Substitutions in a minibinder against a Microscilla SiaC family protein

The starting design is a 93-residue minibinder set against a mostly helical surface of a SiaC family regulatory phosphoprotein domain-containing protein from Microscilla. All structures and binding effects described here are computed predictions, not measurements.

Target sequence: MTIHWFSLVMALLLKTSMRNLILKESKKIFTNPSVKLNAQTGKCDIIGESFIENASEFYQPVFDWLNAYTEKIKGEMVWSFRMEYFNSSSAKVITNLLKTLKRYEQNGGKVTVNWYYPSYNMALLEDGECLSDVSRLKFNFVLYQASPPPRRTKVQIKK

Starting design: MSKPQELIERLEEIKEEVEAGTVNVEELVELLDEAVDYLQSKNPDIRKGSFRYKYLAKNPKKPSLNEDEQFQAIMAIERITVRLEKLDEELSQ

In silico complex, binder last:
């Protein structure tokens, strides 16, 4: 009885003490997405373009947050990806992130993955299907209506 | 051993060769085609292009893969392996 109550209070205190991660979108020569990971709700959003030379460095805080969340909070997570574009460097890191989420699920964690793709670009749906297969996570695929983004500098896209 | 299990074992072996940088690209393309052809024989809605290894078929004699090509090859192998595993489960029931 007392141990159960103490465990519930400690779990609540840990949840309320863990910080959120917020990384702002940047659109310069290299582009990084917006990242919002909420420790109180388990809502985790990555939105925008990921054209990053050193994607491992940019995403390292995401992995640090995730490791802390899965060790300390152990809550449900809902990950929503709305990628407008991502390069090969980003694809490698995102794959590893999803495999980390799969390990949490295999250890009894609850993970939901929503993959948003725009009506103008079915290749992003195919990207999500590939990532779902490789990570062995089930994705919810969500079509949204959008206009194509403005024309941009041609870059090597490795897919 | 079932057909999917046979293909999975060959895919795992060639994945090791890709990771080691010793893969024969022509052998890789032939195995990927064989595995996808088998998947298509069981589910005609599967499209070979969706596994994104067609770029290798354009130059199957190339002596090696760069890092990006290696990653894409591994992704194709892993994706096809998952599809074969699911099929094997269905066939064994």
């Amino acid at each position: 009885m007392t141990i159960h109550w103490f465990s519930l209070v400690m779990a609540l205190l840990l949840k309320t003490s863990m910080r959120n991660l917020i990384l702002k979108e940047s659109k310069k020569i290299f582009t990084n997405p917006s990242v919002k990971l909420n420790a109180q709700t388990g809502k985790c959003d990555i939105i925008g373009e990921s054209f990053i030379e050193n994607a491992s460095e940019f995403y390292q805080p995401v992995f640090d947050w995730l490791n802390a969340y899965t060790e300390k909070i152990k809550g449900e997570m809902v990950w929503s990806f709305r990628m407008e574009y991502f390069n090969s460097s980003s694809a490698k890191v995102i794959t590893n992130l999803l495999k980390t989420l799969k390990r949490y699920e295999q250890n009894g964690g609850k993970v939901t993955v929503n993959w948003y793709y725009p009506s103008y670009n079915m290749a992003l749906l195919e990207d999500g299907e590939c990532l779902s297969d490789v990570s062995r996570l089930k994705f919810n695929f969500v079509l949204y209506q959008a206009s194509p983004p403005p024309r941009r500098t041609k870059v090597q896209i490795k897919k | 051993m079932s057909k999917p299990q046979e293909l999975i074992e060959r895919l795992e072996e060639i994945k090791e060769e890709v990771e080691a940088g010793t893969v024969n690209v022509e052998e890789l393309v032939e195995l990927l085609d064989e595995a996808v052809d088998y998947l298509q024989s069981k589910n005609p809605d599967i499209r070979k292009g969706s596994f994104r290894y067609k770029y290798l078929a354009k130059n199957p004699k190339k002596p090696s893969l760069n890092e990006d090509e290696q990653f894409q090859a591994i992704m194709a192998i892993e994706r096809i392996t998952v599809r074969l595993e699911k099929l094997d489960e269905e066939l064994s029931q």

Helix 4 of the binder supplies most of the interface. Its F71 and M75 rest against target A91, K92, T95 and V134, and its V82 against target D133 and R136. Salt bridges join binder D68 to target K92, E78 to K99, R79 and R83 to D133, and E85 to R136. From a binder loop, R52 reaches target E126 and D127. Each candidate is compared with its parent, the best design up to that point.

1. The binder receives S to T at position 50 and V to T at position 82. Loop residue S50 has no lasting target contact, while V82 lies against target D133 and R136. The pair is predicted to yield a binder about equivalent to the parent, which is retained. T82 hydrogen bonds to the D133 backbone but leaves R136, possibly an even trade, and T50 finds no partner.

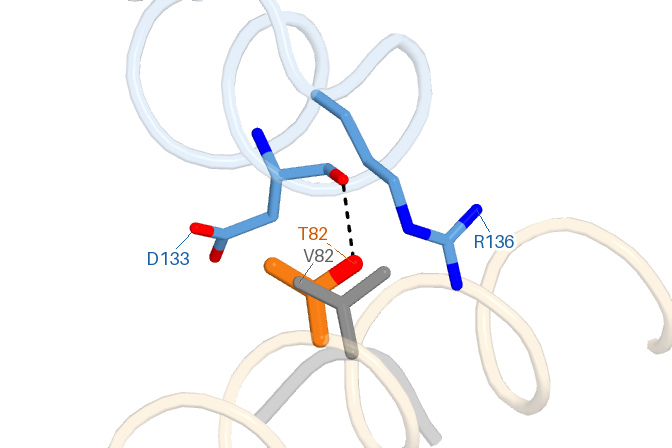
V to T at binder position 82, with the old side chain in gray, the new one in orange, and target D133 and R136 in blue. In every panel, a dashed line is a polar contact in that particular model; the text counts only contacts that most of the models share.

2. The substitutions are F to L at position 71, which packs against target A91 and K92, and R to P at position 83, which pairs with target D133. This variant is likely to bind far less avidly than the parent. No reliable binding arrangement emerges. Proline removes a charge and tends to disrupt helices, and leucine offers less surface, so either could be responsible.

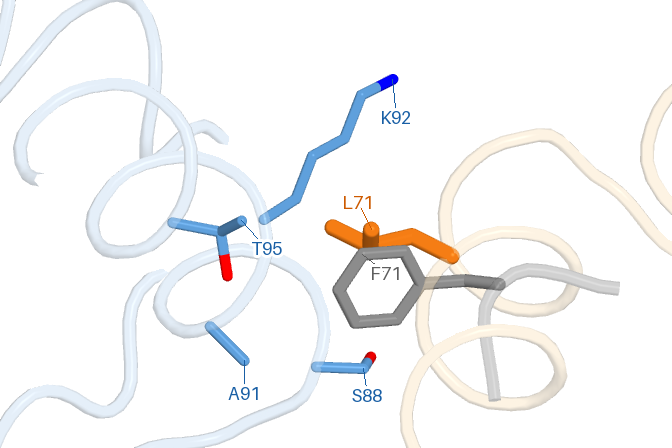
F to L at binder position 71, with target S88, A91, K92 and T95.

3. This candidate combines D to Q at position 68 with R to K at position 79. D68 bonds to target S88 and K92, and R79 lies across target C130 and D133, pairing with the latter. Following these changes, predicted binding is much weaker, and the binder's placement is uncertain. Lysine keeps its charge whereas glutamine cannot form the K92 salt bridge, which casts some suspicion on position 68.

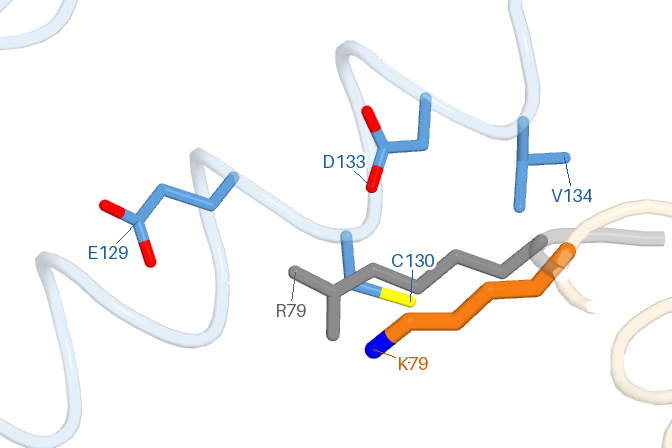
R to K at binder position 79, with target E129, C130, D133 and V134.

4. The same sites, facing target S88/K92 and C130/D133, receive D to E at position 68 and R to I at position 79. The predicted result is much poorer binding. E68 keeps the S88 hydrogen bond and I79 keeps the packing, but both salt bridges disappear. Binder R47 gains one with target E126, apparently too little to compensate. Charge alone may not suffice at position 68.

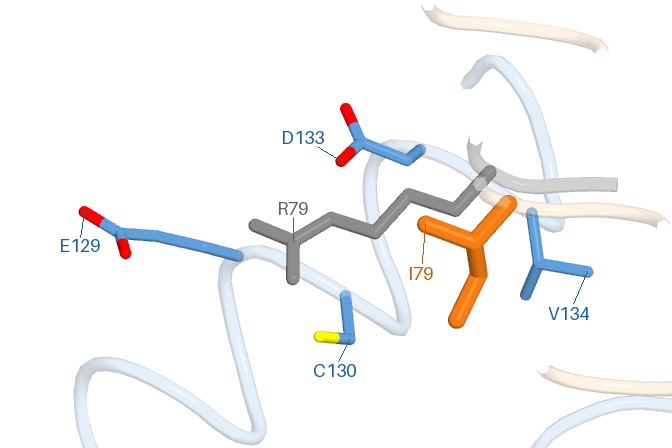
R to I at binder position 79, with target E129, C130, D133 and V134.

5. The substitutions are F to A at position 71, which covers target A91 and K92, and Q to L at position 72, which only grazes target K159. Together they are expected to yield a far looser binder. The model gives no dependable complex. Removing the ring probably leaves a gap in the interface, although L72 may contribute.

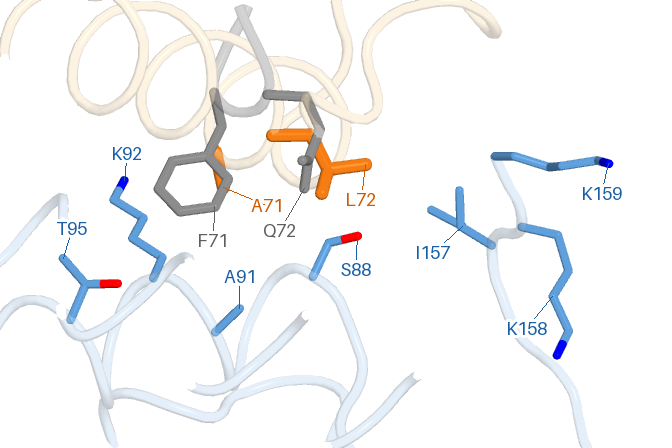
F to A at binder position 71 and Q to L at position 72, with target S88, A91, K92, T95 and I157 to K159.

6. F to L at position 71, opposite target A91 and K92, is now paired with K to Y at position 86, which brushes target D133. The variant is likely to bind far less avidly than the parent. Its position on the target is unresolved. A similar outcome with different partner substitutions suggests that leucine is a poor stand-in for F71.

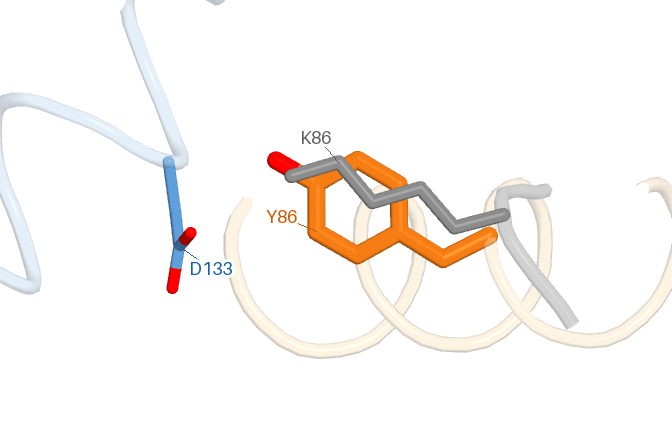
K to Y at binder position 86, with the variant overlaid on the parent's pose beside target D133.

7. The binder receives E to K at position 26, a helix 2 site away from the target, and R to S at position 79, which contacts target C130 and D133. With these changes it is predicted to bind more tightly, and it becomes the parent. S79 stays against D133 and hydrogen bonds to it. Binder R47 and S50 now bond to target E129, and M75 extends to target C130. The small serine plausibly lets these neighbors approach. K26 makes no contact, but an effect through overall charge cannot be excluded.

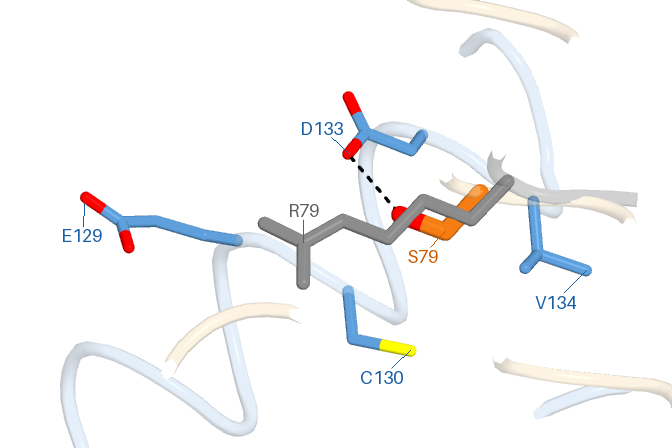
R to S at binder position 79, with target E129, C130, D133 and V134.

8. The substitutions are R to Y at position 47, which in the new parent pairs with target E126 and E129, and E to D at position 85, which pairs with target R136. On balance, modelled binding is poorer. Y47 merely rests against E126, and the shorter D85 hardly reaches R136. Lost charge pairing at both ends of the interface is the likely cause.

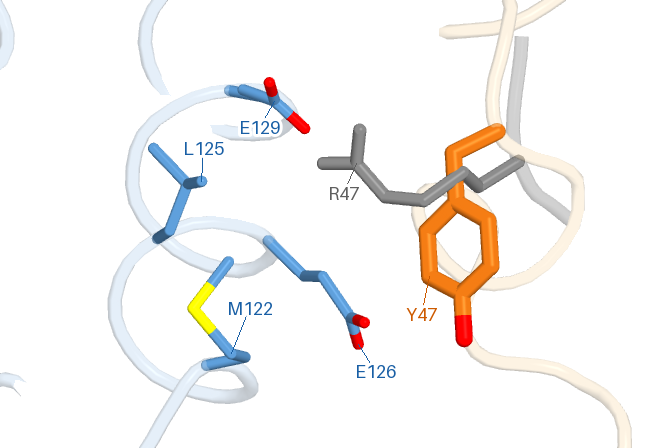
R to Y at binder position 47, with target M122, L125, E126 and E129.

9. This candidate has F to D at position 51, a loop site in marginal contact with target D133, and E to L at position 85, the partner of target R136. It is predicted to be a much looser binder. D51 has no stable contact, and L85 only skims R136. Binder R47 packs against target E126, but S50 loses its bond to E129. Besides the missing salt bridge, a new carboxylate near this acidic patch may displace the loop.

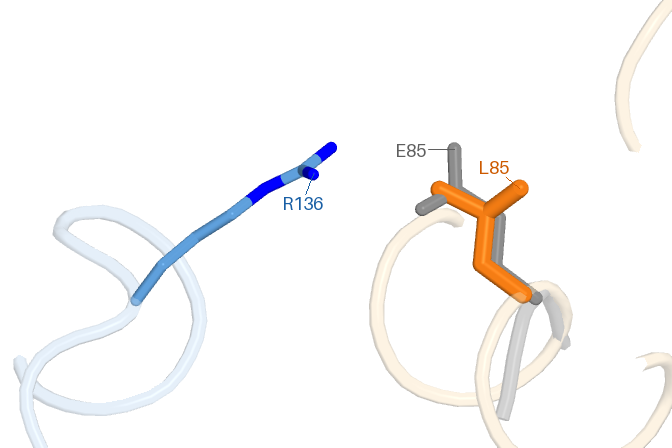
E to L at binder position 85, with target R136.

10. M to H at position 75, which sits against target T95, C130 and V134, accompanies E to D at position 85, opposite target R136. The variant is likely to bind far less avidly than the parent. H75 hydrogen bonds to T95 and still touches V134, but leaves C130. D85 is unpaired, and the bond from binder S50 to target E129 is lost. A rigid polar ring may fill this largely nonpolar site less well than flexible methionine.

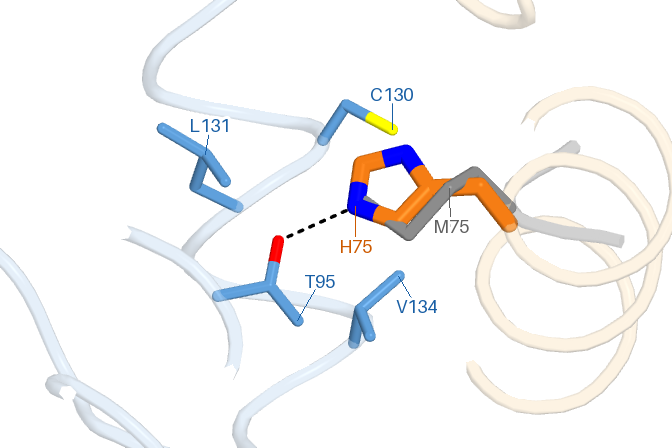
M to H at binder position 75, with target T95, C130, L131 and V134.

11. The substitutions are R to M at position 52, which in this parent pairs with target D127, and F to Q at position 71, which lies on target A91 and K92. Following them, the binder is expected to hold the target less tightly. M52 packs against D127 and C130 without a salt bridge. Q71 touches S88 and K92 instead of A91, and binder M75 leaves target T95 and V134. F71 may therefore help to seat its neighbor.

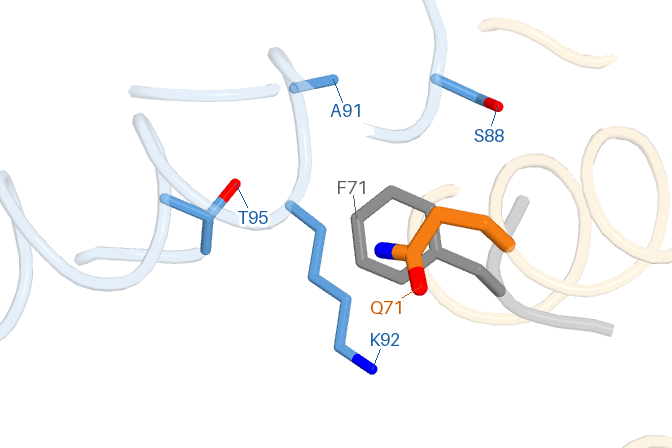
F to Q at binder position 71, with target S88, A91, K92 and T95.

12. The binder receives G to R at position 49, a loop site just touching target E126, and M to Y at position 75, against target T95, C130 and V134. The prediction is much poorer binding. Binder R49 and K86 gain salt bridges to target E126 and D133, respectively. However, Y75 leaves T95, binder R47 and S50 release E129, and S79 loses its bond to D133. Added bulk at either site may shift the binder enough to outweigh the new pairs.

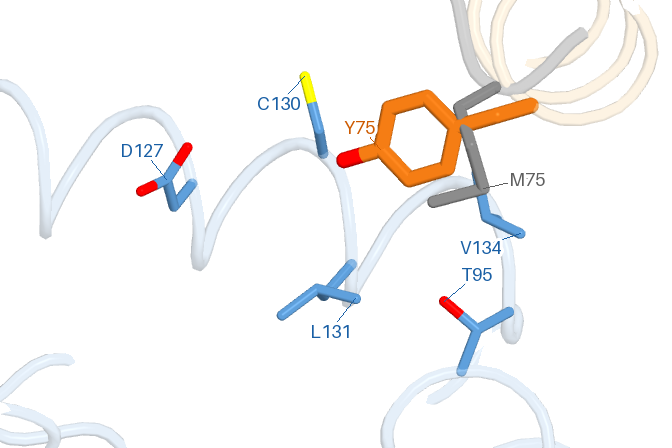
M to Y at binder position 75, with target T95, D127, C130, L131 and V134.

13. The substitutions are Q to H at position 72, which has no persistent contact, and R to Q at position 83, which packs and pairs with target D133. They yield a binder computed to be roughly equivalent to the parent, and neither is kept. H72 hydrogen bonds to target S88, and Q83 to D133. These bonds may offset the lost salt bridge.

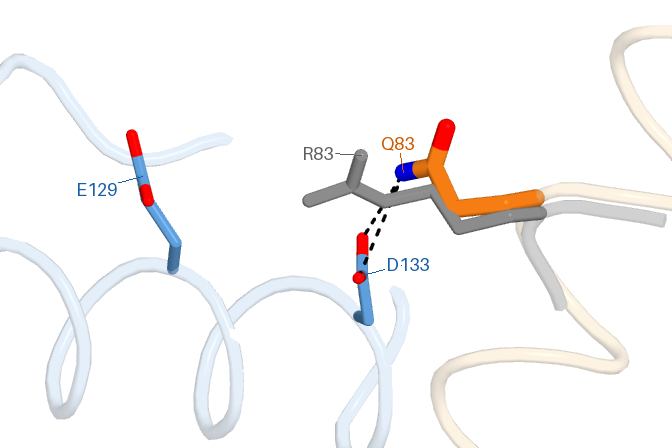
R to Q at binder position 83, with target E129 and D133.

14. This candidate combines D to M at position 68, which bonds to target S88 and K92, with F to N at position 71, against target A91 and K92. It is likely to bind far less avidly than the parent. M68 scarcely meets S88, N71 scarcely meets K92, and binder M75 loses target T95. With both charge and ring gone, this end of helix 4 appears to lose its anchor.

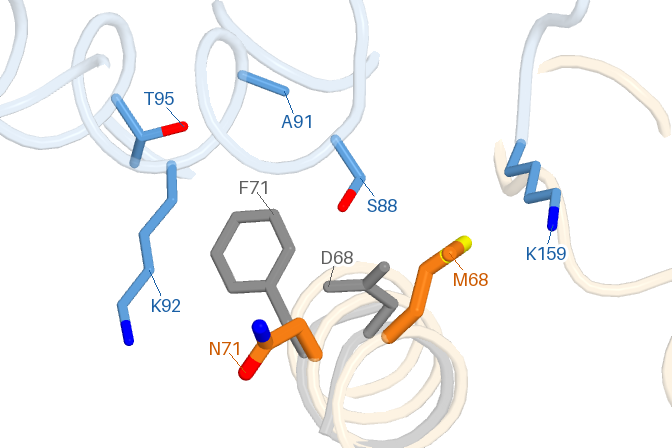
F to N at binder position 71 and D to M at position 68, with target S88, A91, K92, T95 and K159.

15. S to T at position 50 and V to T at position 82 are applied to the current parent, where S50 hydrogen bonds to target E129 and V82 lies against target D133 and R136. The binder is now predicted to bind more tightly, and it becomes the parent. T50 keeps the bond and adds packing against E129, while T82 bonds to the D133 backbone. The pair made little difference in candidate 1, so the gain may depend on the loop already engaging E129.

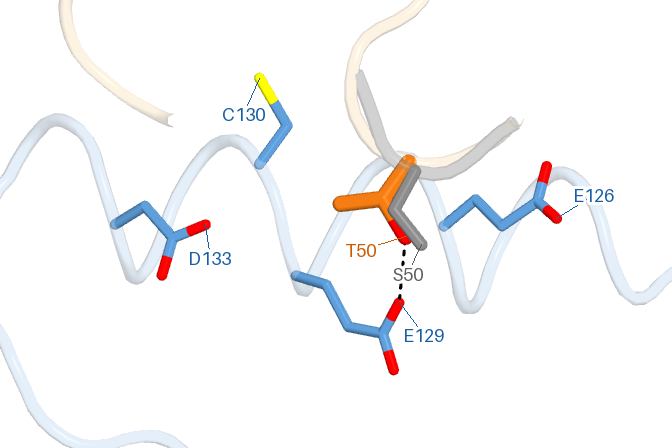
S to T at binder position 50, with target E126, E129, C130 and D133.

16. The substitutions are K to E at position 42, in helix 2, and I to F at position 80, in helix 4. Neither original residue has a sustained target contact. The net prediction is poorer binding. The new residues also make no contact, yet binder D68 loses its hydrogen bond to target S88. The contacts do not explain how this distant effect arises.

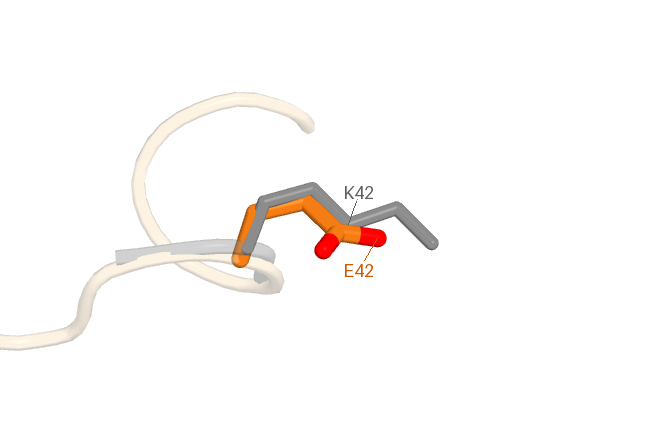
K to E at binder position 42, with no target residue near enough to draw.

17. The binder receives F to W at position 71, against target A91 and K92, and S to N at position 79, which hydrogen bonds to target D133. The pair is expected to yield a far looser binder. W71 keeps the same partners, and N79 packs against C130 and D133 without the hydrogen bond. Binder K86 gains a salt bridge to D133, but T50 and M75 lose their packing on target E129 and C130, respectively. Either larger side chain could be holding the surfaces apart.

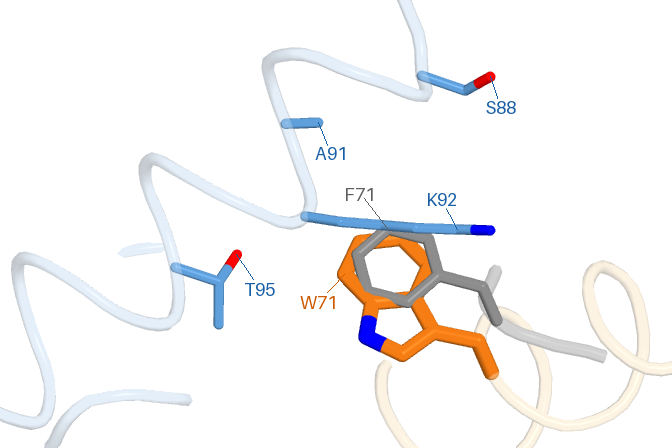
F to W at binder position 71, with target S88, A91, K92 and T95.

18. The substitutions are E to K at position 78, which pairs with target K99, and S to Y at position 79, which bonds to target D133. This variant is likely to bind far less avidly than the parent. No trustworthy docking results. K78 would face a like charge, and tyrosine probably crowds the space that serine occupies.

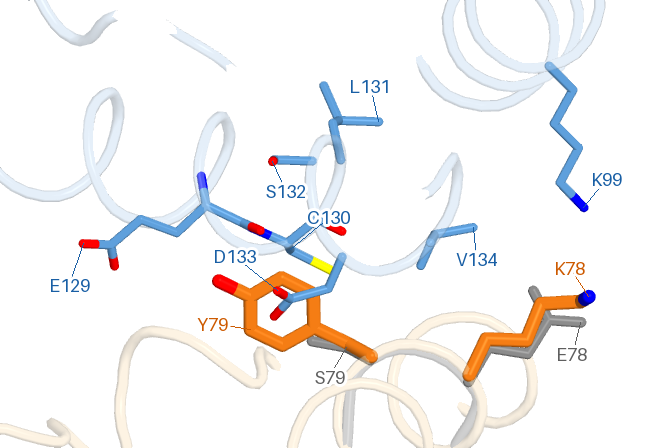
S to Y at binder position 79 and E to K at position 78, overlaid on the parent's pose with target K99 and E129 to V134.

The best design is candidate 15, which carries E to K at position 26, S to T at position 50, R to S at position 79 and V to T at position 82. Its interface is modelled with confidence, and it is predicted to bind far better than the starting design.

Final design: MSKPQELIERLEEIKEEVEAGTVNVKELVELLDEAVDYLQSKNPDIRKGTFRYKYLAKNPKKPSLNEDEQFQAIMAIESITTRLEKLDEELSQ

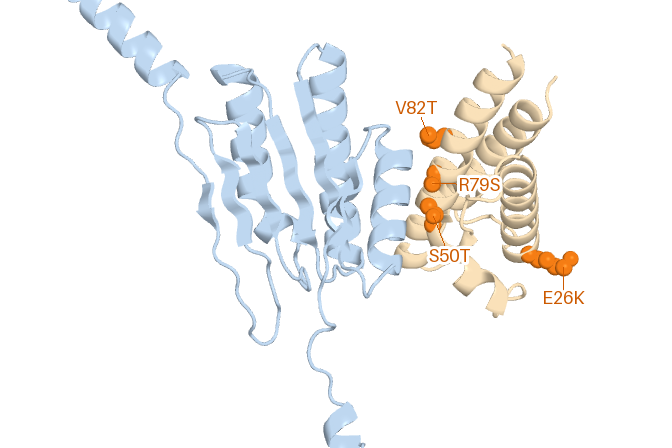
The final complex, with the target in pale blue, the binder in pale orange, and side chains that differ from the start as orange spheres.

Because substitutions come in pairs, preferences at single positions are inferences. The predictions favor a nonpolar core of binder F71 against target A91 and K92 and flexible M75 against T95, C130 and V134. Around it they favor matched charges: binder D68, E78 and E85 facing target K92, K99 and R136, and binder R47 and R52 facing the acidic E126, D127 and E129. Small hydroxyl side chains at binder positions 50, 79 and 82 suit target E129 and D133, and position 83 appears to accept arginine or glutamine. The predictions disfavor replacing F71 or M75, putting bulk in place of S79, changing the length or charge of the acidic residues, introducing proline into helix 4, and adding salt bridges at the expense of close fit.